A valine on one strand of the KH-like domain of the Helicobacter pylori GTPase Der offers its backbone as a hydrogen-bonding partner to the CDR3 loop of a nanobody. This chapter follows edits to that nanobody, the binder, each mutant being built on the best design so far and compared with it. All structures and binding effects described here are computed, and none has been measured.

The target sequence is: KRIPTSLLNSVINQATQKHPLPSDGGKLVKVYYATQFATKPPQISLIMNRPKALHFSYKRYLINTLRKEFNFLGTPLILNAKDKK

The starting binder is: QVQLVESGGGLVQAGGSLRLSCAVSGRTSDIILVGWFRQAPGKEREFVAGITWSGSNTYVADSAKGRFTISRDNAKNSVYLQMDSLKPEDTALYYCAALVPLSGSSAYFVNTKWYWGQGTQVTVSS

Predicted complex (target, then binder):
Amino acid sequence: KRIPTSLLNSVINQATQKHPLPSDGGKLVKVYYATQFATKPPQISLIMNRPKALHFSYKRYLINTLRKEFNFLGTPLILNAKDKK
Amino acid sequence: QVQLVESGGGLVQAGGSLRLSCAVSGRTSDIILVGWFRQAPGKEREFVAGITWSGSNTYVADSAKGRFTISRDNAKNSVYLQMDSLKPEDTALYYCAALVPLSGSSAYFVNTKWYWGQGTQVTVSS
Repeated sequence: KRIPTSLLNSVINQATQKHPLPSDGGKLVKVYYATQFATKPPQISLIMNRPKALHFSYKRYLINTLRKEFNFLGTPLILNAKDKK
Repeated sequence: QVQLVESGGGLVQAGGSLRLSCAVSGRTSDIILVGWFRQAPGKEREFVAGITWSGSNTYVADSAKGRFTISRDNAKNSVYLQMDSLKPEDTALYYCAALVPLSGSSAYFVNTKWYWGQGTQVTVSS
């Protein structure tokens, strides 16, 4: 199953508004883009300024949000973060 | 404000190779990512591969993994898609696109826009 990219980014944007990303040592942690590059299993990459600041609990929150919004319940969903730079 | 010009498309036999080029110009300093997309007749435009403007990270769709390689030449502001082991289902109009941040971003998520090239046709015959 492939999610339309605009919809994926909208959901990630809304999720970060509802439950803000924790700062990293006083510095803002931002998401620049989300892309799905695989479907078996679904794999989504987030482009971030501070990917190592995507802690396990926040990653789990995003995964749960995506599963609910896109009907992936019971499906493995891989979410990773990569550096903008 | 960002301009992209694709080249390198053409007619090739199945199993053959092509190298697509994307010349990127204009206000390039803010580019996050340059990607290749493709659209076959009657189908939706789909992501093929992408590379961060720094060159540090690449992304390749499942359909192209192991066959297509994306790379960047920093000196020329060019992005390349090396396509090997081409199949008839790879036939499509291939677009280069640059992802650029917009003003009005939130503290946690950056609003972005794609700038698109005009496309280059790739046709793979059996």

Residues are numbered sequentially along each chain, without an antibody numbering scheme. At the outset, the binder's CDR3 lies against target V31 and the neighbouring helix, its CDR2 reaches the target's sheet and C-terminal tail, and its framework residue D62 meets target F37, A38 and T39. All edits are to the binder.

## Mutant 1: N57Y

If we introduce N57Y, the prediction is looser binding. In CDR2, N57 rests against target K82 and hydrogen-bonds to the backbone of target D83. The mutant cannot be placed reliably, so its contacts are unknown, but a tyrosine is plausibly too long to replace that short polar link.

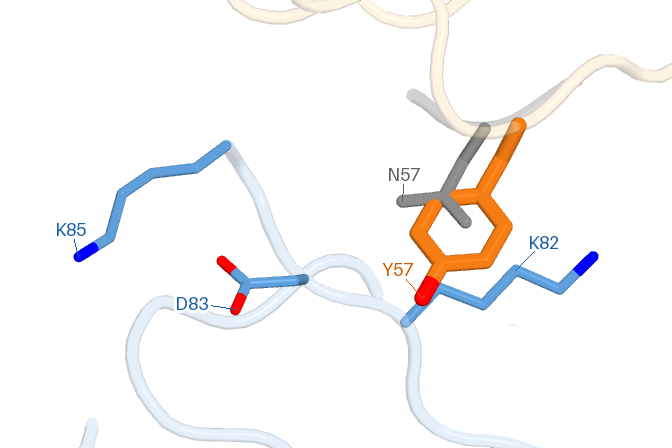
N57Y near target K82, D83 and K85, with the old side chain in gray, the new one in orange and target residues in blue. Here and below, any dashes link polar atoms that lie close in one sampled model; the description keeps to bonds found in a majority of the models.

## Mutant 2: Y108H, V110W, T112V

After Y108H, V110W and T112V, the binder shows a predicted loss in affinity. In CDR3, Y108 lies against target P20 and L21, V110 lies against target K30 and Y32, and both pair their backbones with target V31; T112 is peripheral. No dependable complex emerges. Tryptophan may crowd the pairing, but the edits cannot be separated.

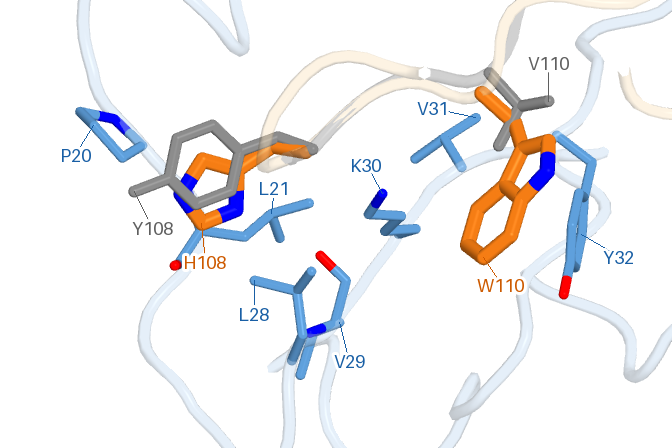
Y108H and V110W near target P20, L21, K30, V31 and Y32.

## Mutant 3: Y59L

In the model, Y59L renders the binder stickier toward the target. The CDR2 tyrosine covers target S45, I47 and K82; leucine keeps S45 and K82 and exchanges I47 for F37. A compact, nonpolar side chain seems to fit this face of the sheet better than a long phenol. The edit is carried forward.

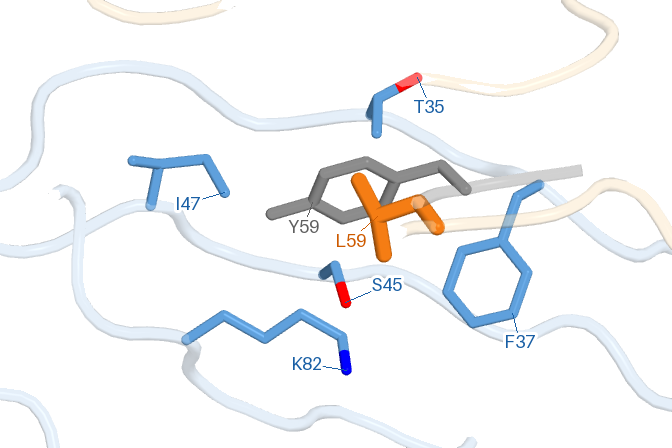
Y59L near target T35, F37, S45, I47 and K82.

## Mutant 4: Y108S

Introduced into the binder, Y108S gives a predicted affinity that is roughly conserved. Serine gives up target P20 but retains L21 and the V31 pairing, touches T16 and hydrogen-bonds to the L21 backbone. Elsewhere, binder F47 and L59 leave target F37, and binder W114 loses its hydrogen bond to target Y33. Gains and losses may cancel, and tyrosine stays.

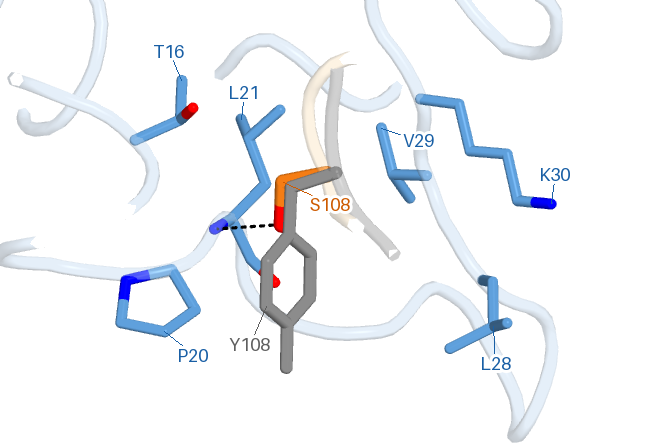
Y108S near target T16, P20, L21 and L28.

## Mutant 5: S54N, L99T, Y108F

If we introduce S54N, L99T and Y108F, we expect much looser binding. Beforehand, S54 in CDR2 hydrogen-bonds to the backbone of target K85, while in CDR3 L99 leans on target Y33 and Y108 on target P20 and L21. The mutant's placement is uncertain. Threonine would offer the Y33 ring less nonpolar surface, though no single edit can be blamed.

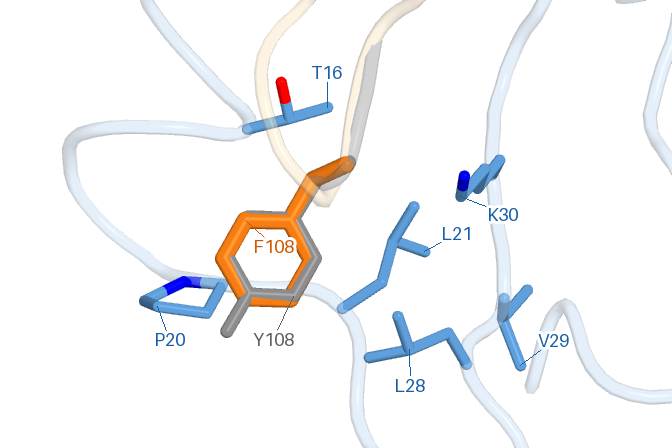
Y108F near target T16, P20, L21 and L28.

## Mutant 6: S56D, N57Y, N111P

After S56D, N57Y and N111P, computed affinity falls below that of the best design so far. D56 and Y57 lose the hydrogen bonds that serine and asparagine make to the backbones of target K85 and D83, although Y57 still meets target K82. P111 gives up a faint CDR3 contact with target N13, and binder F47, T52 and L59 also shed contacts. The lost D83 bond fits the result for N57Y alone.

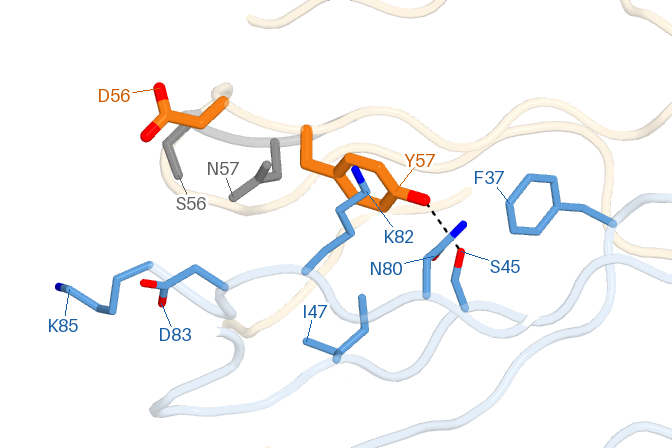
N57Y and S56D near target K82, D83 and K85.

## Mutant 7: S106N

As modelled, S106N leaves the binder about as sticky as before. This CDR3 serine only grazes N13 and Q17 on the target helix, and asparagine grazes Q17 alone. An amide could hydrogen-bond to these polar residues, but here it does not, and the edit is set aside.

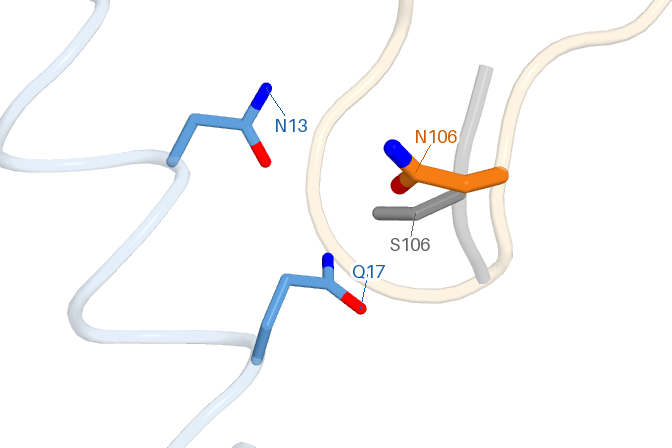
S106N near target N13 and Q17.

## Mutant 8: N57H

Introduced into the binder, N57H compromises the predicted affinity. Histidine touches target K82 and D83 but lacks the hydrogen bond to the D83 backbone, and binder L59 leaves target S45. Both rings tried here fare worse than asparagine, which suggests that the reach and geometry of its amide matter.

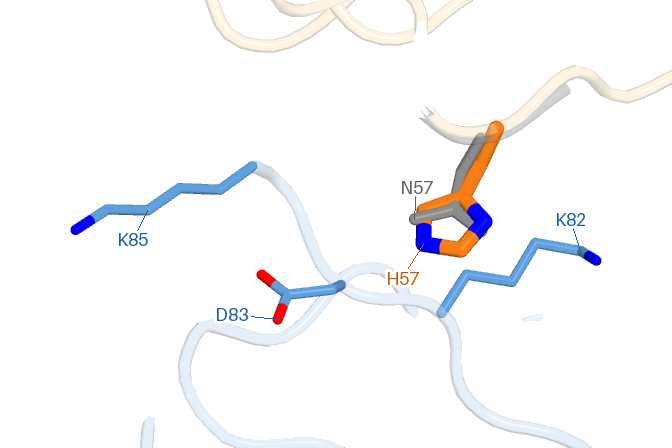
N57H near target K82, D83 and K85.

## Mutant 9: S56G, L59Y, A107G

If we introduce S56G, L59Y and A107G, modelled binding loosens. G56 loses the hydrogen bond to the target K85 backbone, as does binder S54. Y59 returns from target F37 to I47, and G107 in CDR3, like alanine, merely skims target L28, V29 and K30. Undoing the favourable Y59L probably contributes, and the glycines may add unhelpful flexibility.

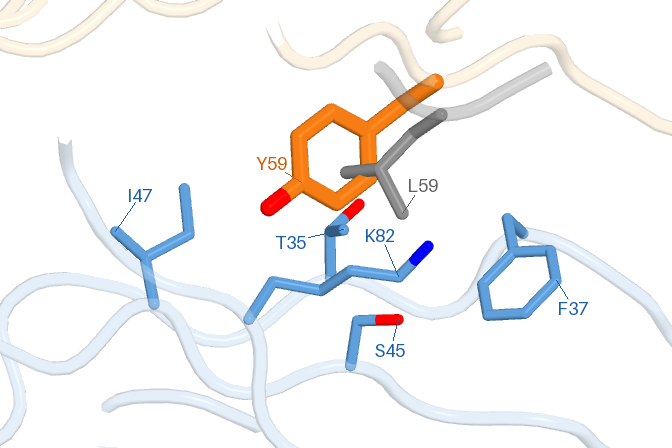
L59Y near target T35, F37, S45, I47 and K82.

## Mutant 10: S56W, Y108F, V110M

After S56W, Y108F and V110M, the binder is expected to lose affinity. W56 brushes target K85 without serine's hydrogen bond. F108 keeps target P20 and trades L21 for T16 and L28, M110 reproduces valine's contacts with target K30 and Y32, and the V31 pairing holds. These contacts do not single out a cause.

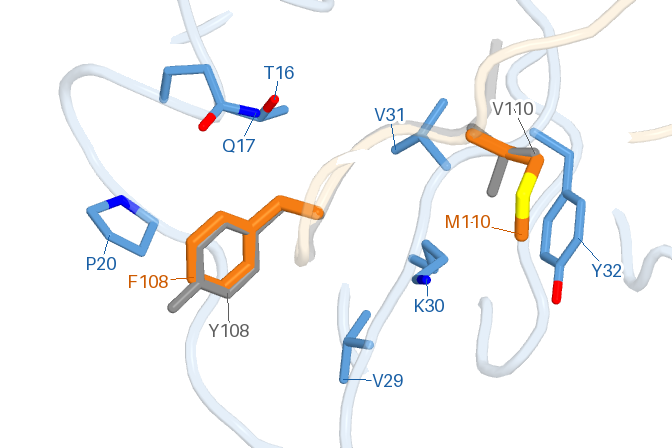
Y108F and V110M near target T16, P20, K30, V31 and Y32.

## Mutant 11: F109Y

In the prediction, F109Y makes the binder less sticky. The CDR3 phenylalanine sits between the target's helix and strand, against N9, I12, N13 and V31. Tyrosine keeps all of these and adds a hydrogen bond to N9, so the contacts do not explain the loss. Stripping water from the hydroxyl may cost more than the bond repays.

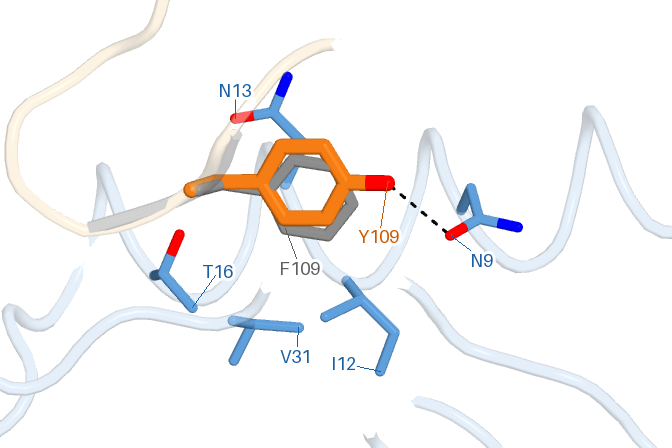
F109Y near target N9, I12, N13 and V31.

## Mutant 12: F109L

Introduced into the binder, F109L gives a computed affinity that is severely compromised. Phenylalanine spans target N9, I12, N13 and V31, whereas the leucine mutant finds no trustworthy position on the target. Being nonpolar is apparently insufficient here, and the site probably needs the breadth of a flat ring.

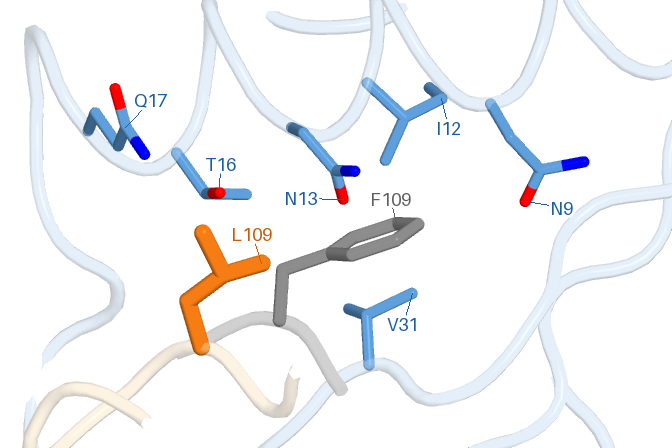
F109L near target N9, I12, N13 and V31.

## Mutant 13: S56P, S106N, Y108S

If we introduce S56P, S106N and Y108S, the model gives tighter binding. P56 loses the hydrogen bond to target K85, N106 gains one to target N13, and S108 again exchanges target P20 for T16 and a hydrogen bond to the L21 backbone.

Elsewhere, binder D62 forms a salt bridge with target R2, and binder I32 and L59 reach target K84 and T35, respectively. Binder F47 and L59 leave target F37, and binder S54 loses its K85 hydrogen bond. S106N and Y108S are each neutral alone, so the gain may come from their combination, from proline stiffening CDR2, or from both. All three edits are kept.

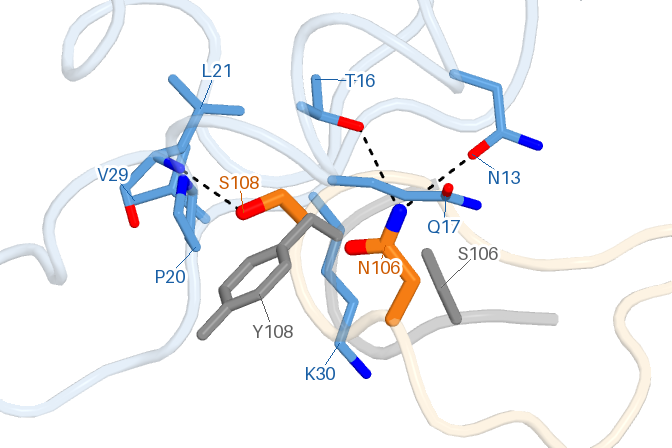
Y108S and S106N near target N13, T16, Q17, P20 and L21.

## Mutant 14: A107P

After A107P, the binder shows a predicted gain in affinity. Where alanine skims target L28, V29 and K30, proline settles against L28. Binder N106 gains a hydrogen bond to the target N13 backbone, and binder D62 pairs its backbone with target F37, while binder I32 leaves target K84. Proline plausibly adds nonpolar contact while holding CDR3 in a suitable shape. It is carried forward.

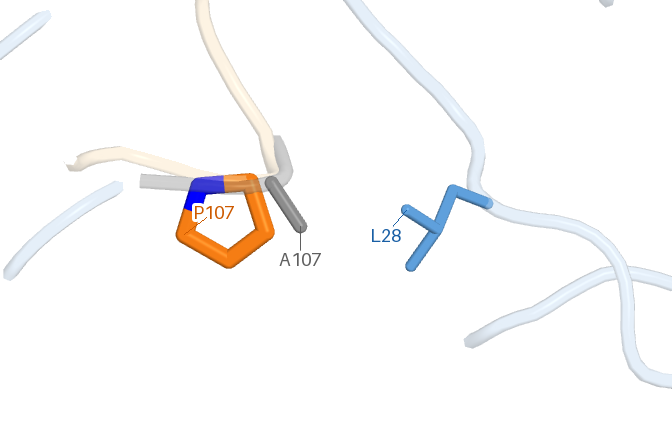
A107P near target L28.

## Mutant 15: S108Y

In the calculation, S108Y renders the binder neither appreciably more nor less sticky. Tyrosine covers target P20, L21 and L28, replacing serine's contact with T16 and its hydrogen bond to L21. The V31 pairing persists. As in the reverse edit, ring packing and a small polar contact appear interchangeable, and serine stays.

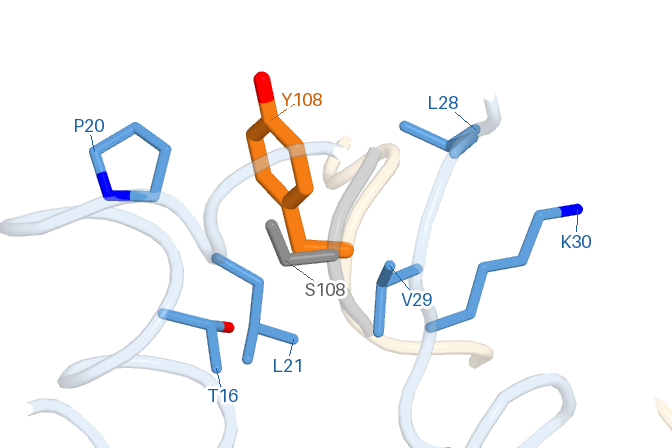
S108Y near target T16, P20, L21 and L28.

## Mutant 16: F109G

Introduced into the binder, F109G sharply reduces the expected affinity. Glycine vacates the site formed by target N9, I12, N13 and V31, keeping only glancing contact with T16 and V31. Binder V110 loses its V31 pairing, binder L59 leaves target K82, and binder F47 meets target T5, Y33 and T35. The whole nanobody seems to shift without the ring to anchor it.

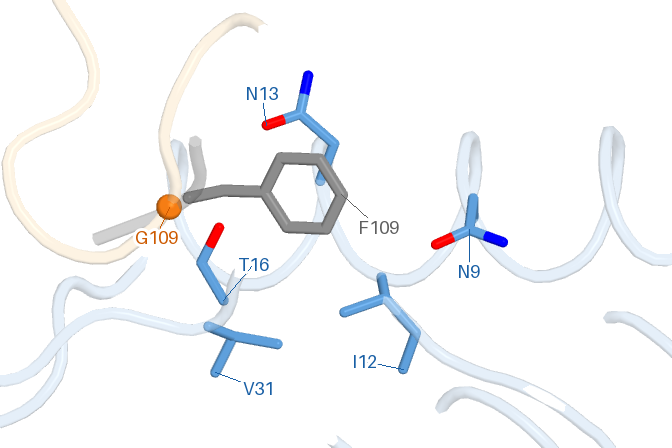
F109G near target N9, I12, N13, T16 and V31.

## Mutant 17: V110K

If we introduce V110K, predicted binding is looser. Lysine preserves the pairing with target V31 and the contact with Y32 but loses K30; binder I32 regains target K84. Repulsion between the new lysine and target K30 is a likely cause, and valine's branched side chain may also favour the extended backbone that pairing requires.

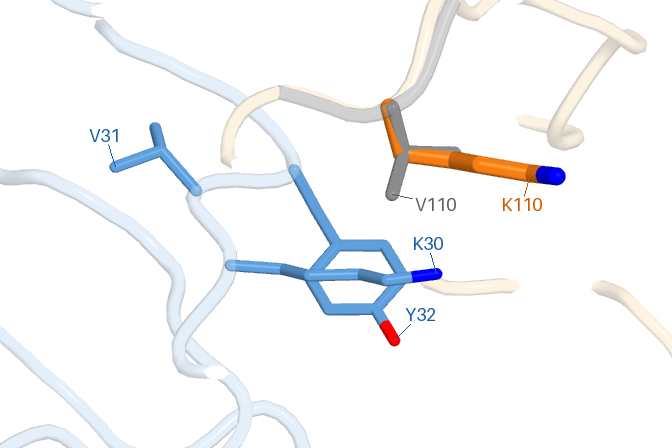
V110K near target K30, V31 and Y32.

## Mutant 18: T58Y

After T58Y, modelled affinity is about level with the best design so far. In CDR2, T58 hydrogen-bonds through its backbone to target K82, which Y58 only brushes, while binder L59 regains target S45. The side chain seems to contribute little, and threonine is retained.

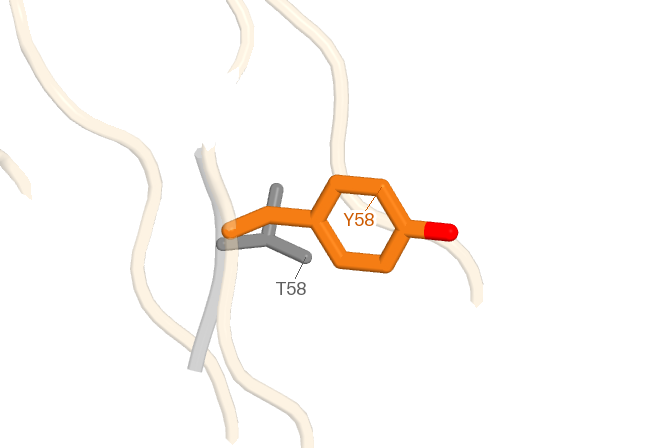
T58Y, with no target residue close enough to be drawn.

## The resulting design

The best design overall is mutant 14, which carries S56P, Y59L, S106N, A107P and Y108S. It is predicted to bind far better than the starting nanobody, and its interface is modelled with confidence.

Its sequence is: QVQLVESGGGLVQAGGSLRLSCAVSGRTSDIILVGWFRQAPGKEREFVAGITWSGPNTLVADSAKGRFTISRDNAKNSVYLQMDSLKPEDTALYYCAALVPLSGSNPSFVNTKWYWGQGTQVTVSS

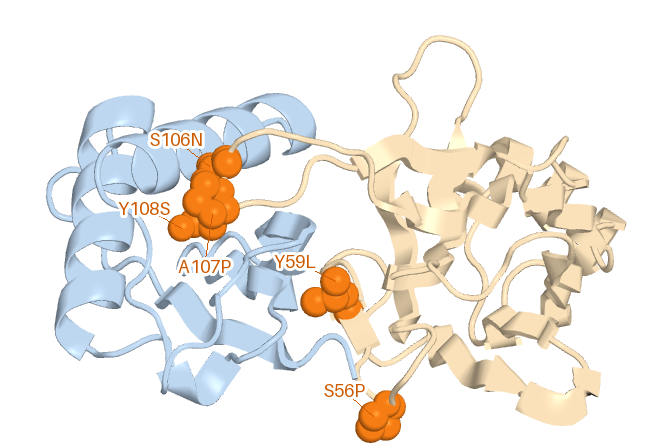
The whole final complex, with the target in pale blue, the binder in pale orange and side chains that differ from the start as orange spheres.

## What the target wants

The predictions favour a CDR3 anchored by phenylalanine at binder position 109, against target N9, I12, N13 and V31, with the backbones of 108 and 110 paired to V31. Position 108 accepts serine or tyrosine, and 110 does best with valine among the residues tried. Proline at 107 suits target L28. Asparagine at 106 hydrogen-bonds to target N13 and T16 in the final design, although it brings no gain alone.

In CDR2, the predictions favour asparagine at 57 for the target D83 backbone and leucine at 59, which finally rests on target T35, I47 and K82. Proline at 56 is supported only in combination. Binder I32, L33, L99 and W114 cover target Y32 and Y33, and binder D62 holds the stretch from target F37 to T39, though none of these is tested singly.

The edits to avoid, on the same computed evidence, are shrinking or hydroxylating the ring at 109, placing a ring at 57, restoring tyrosine at 59, and putting lysine at 110 beside target K30.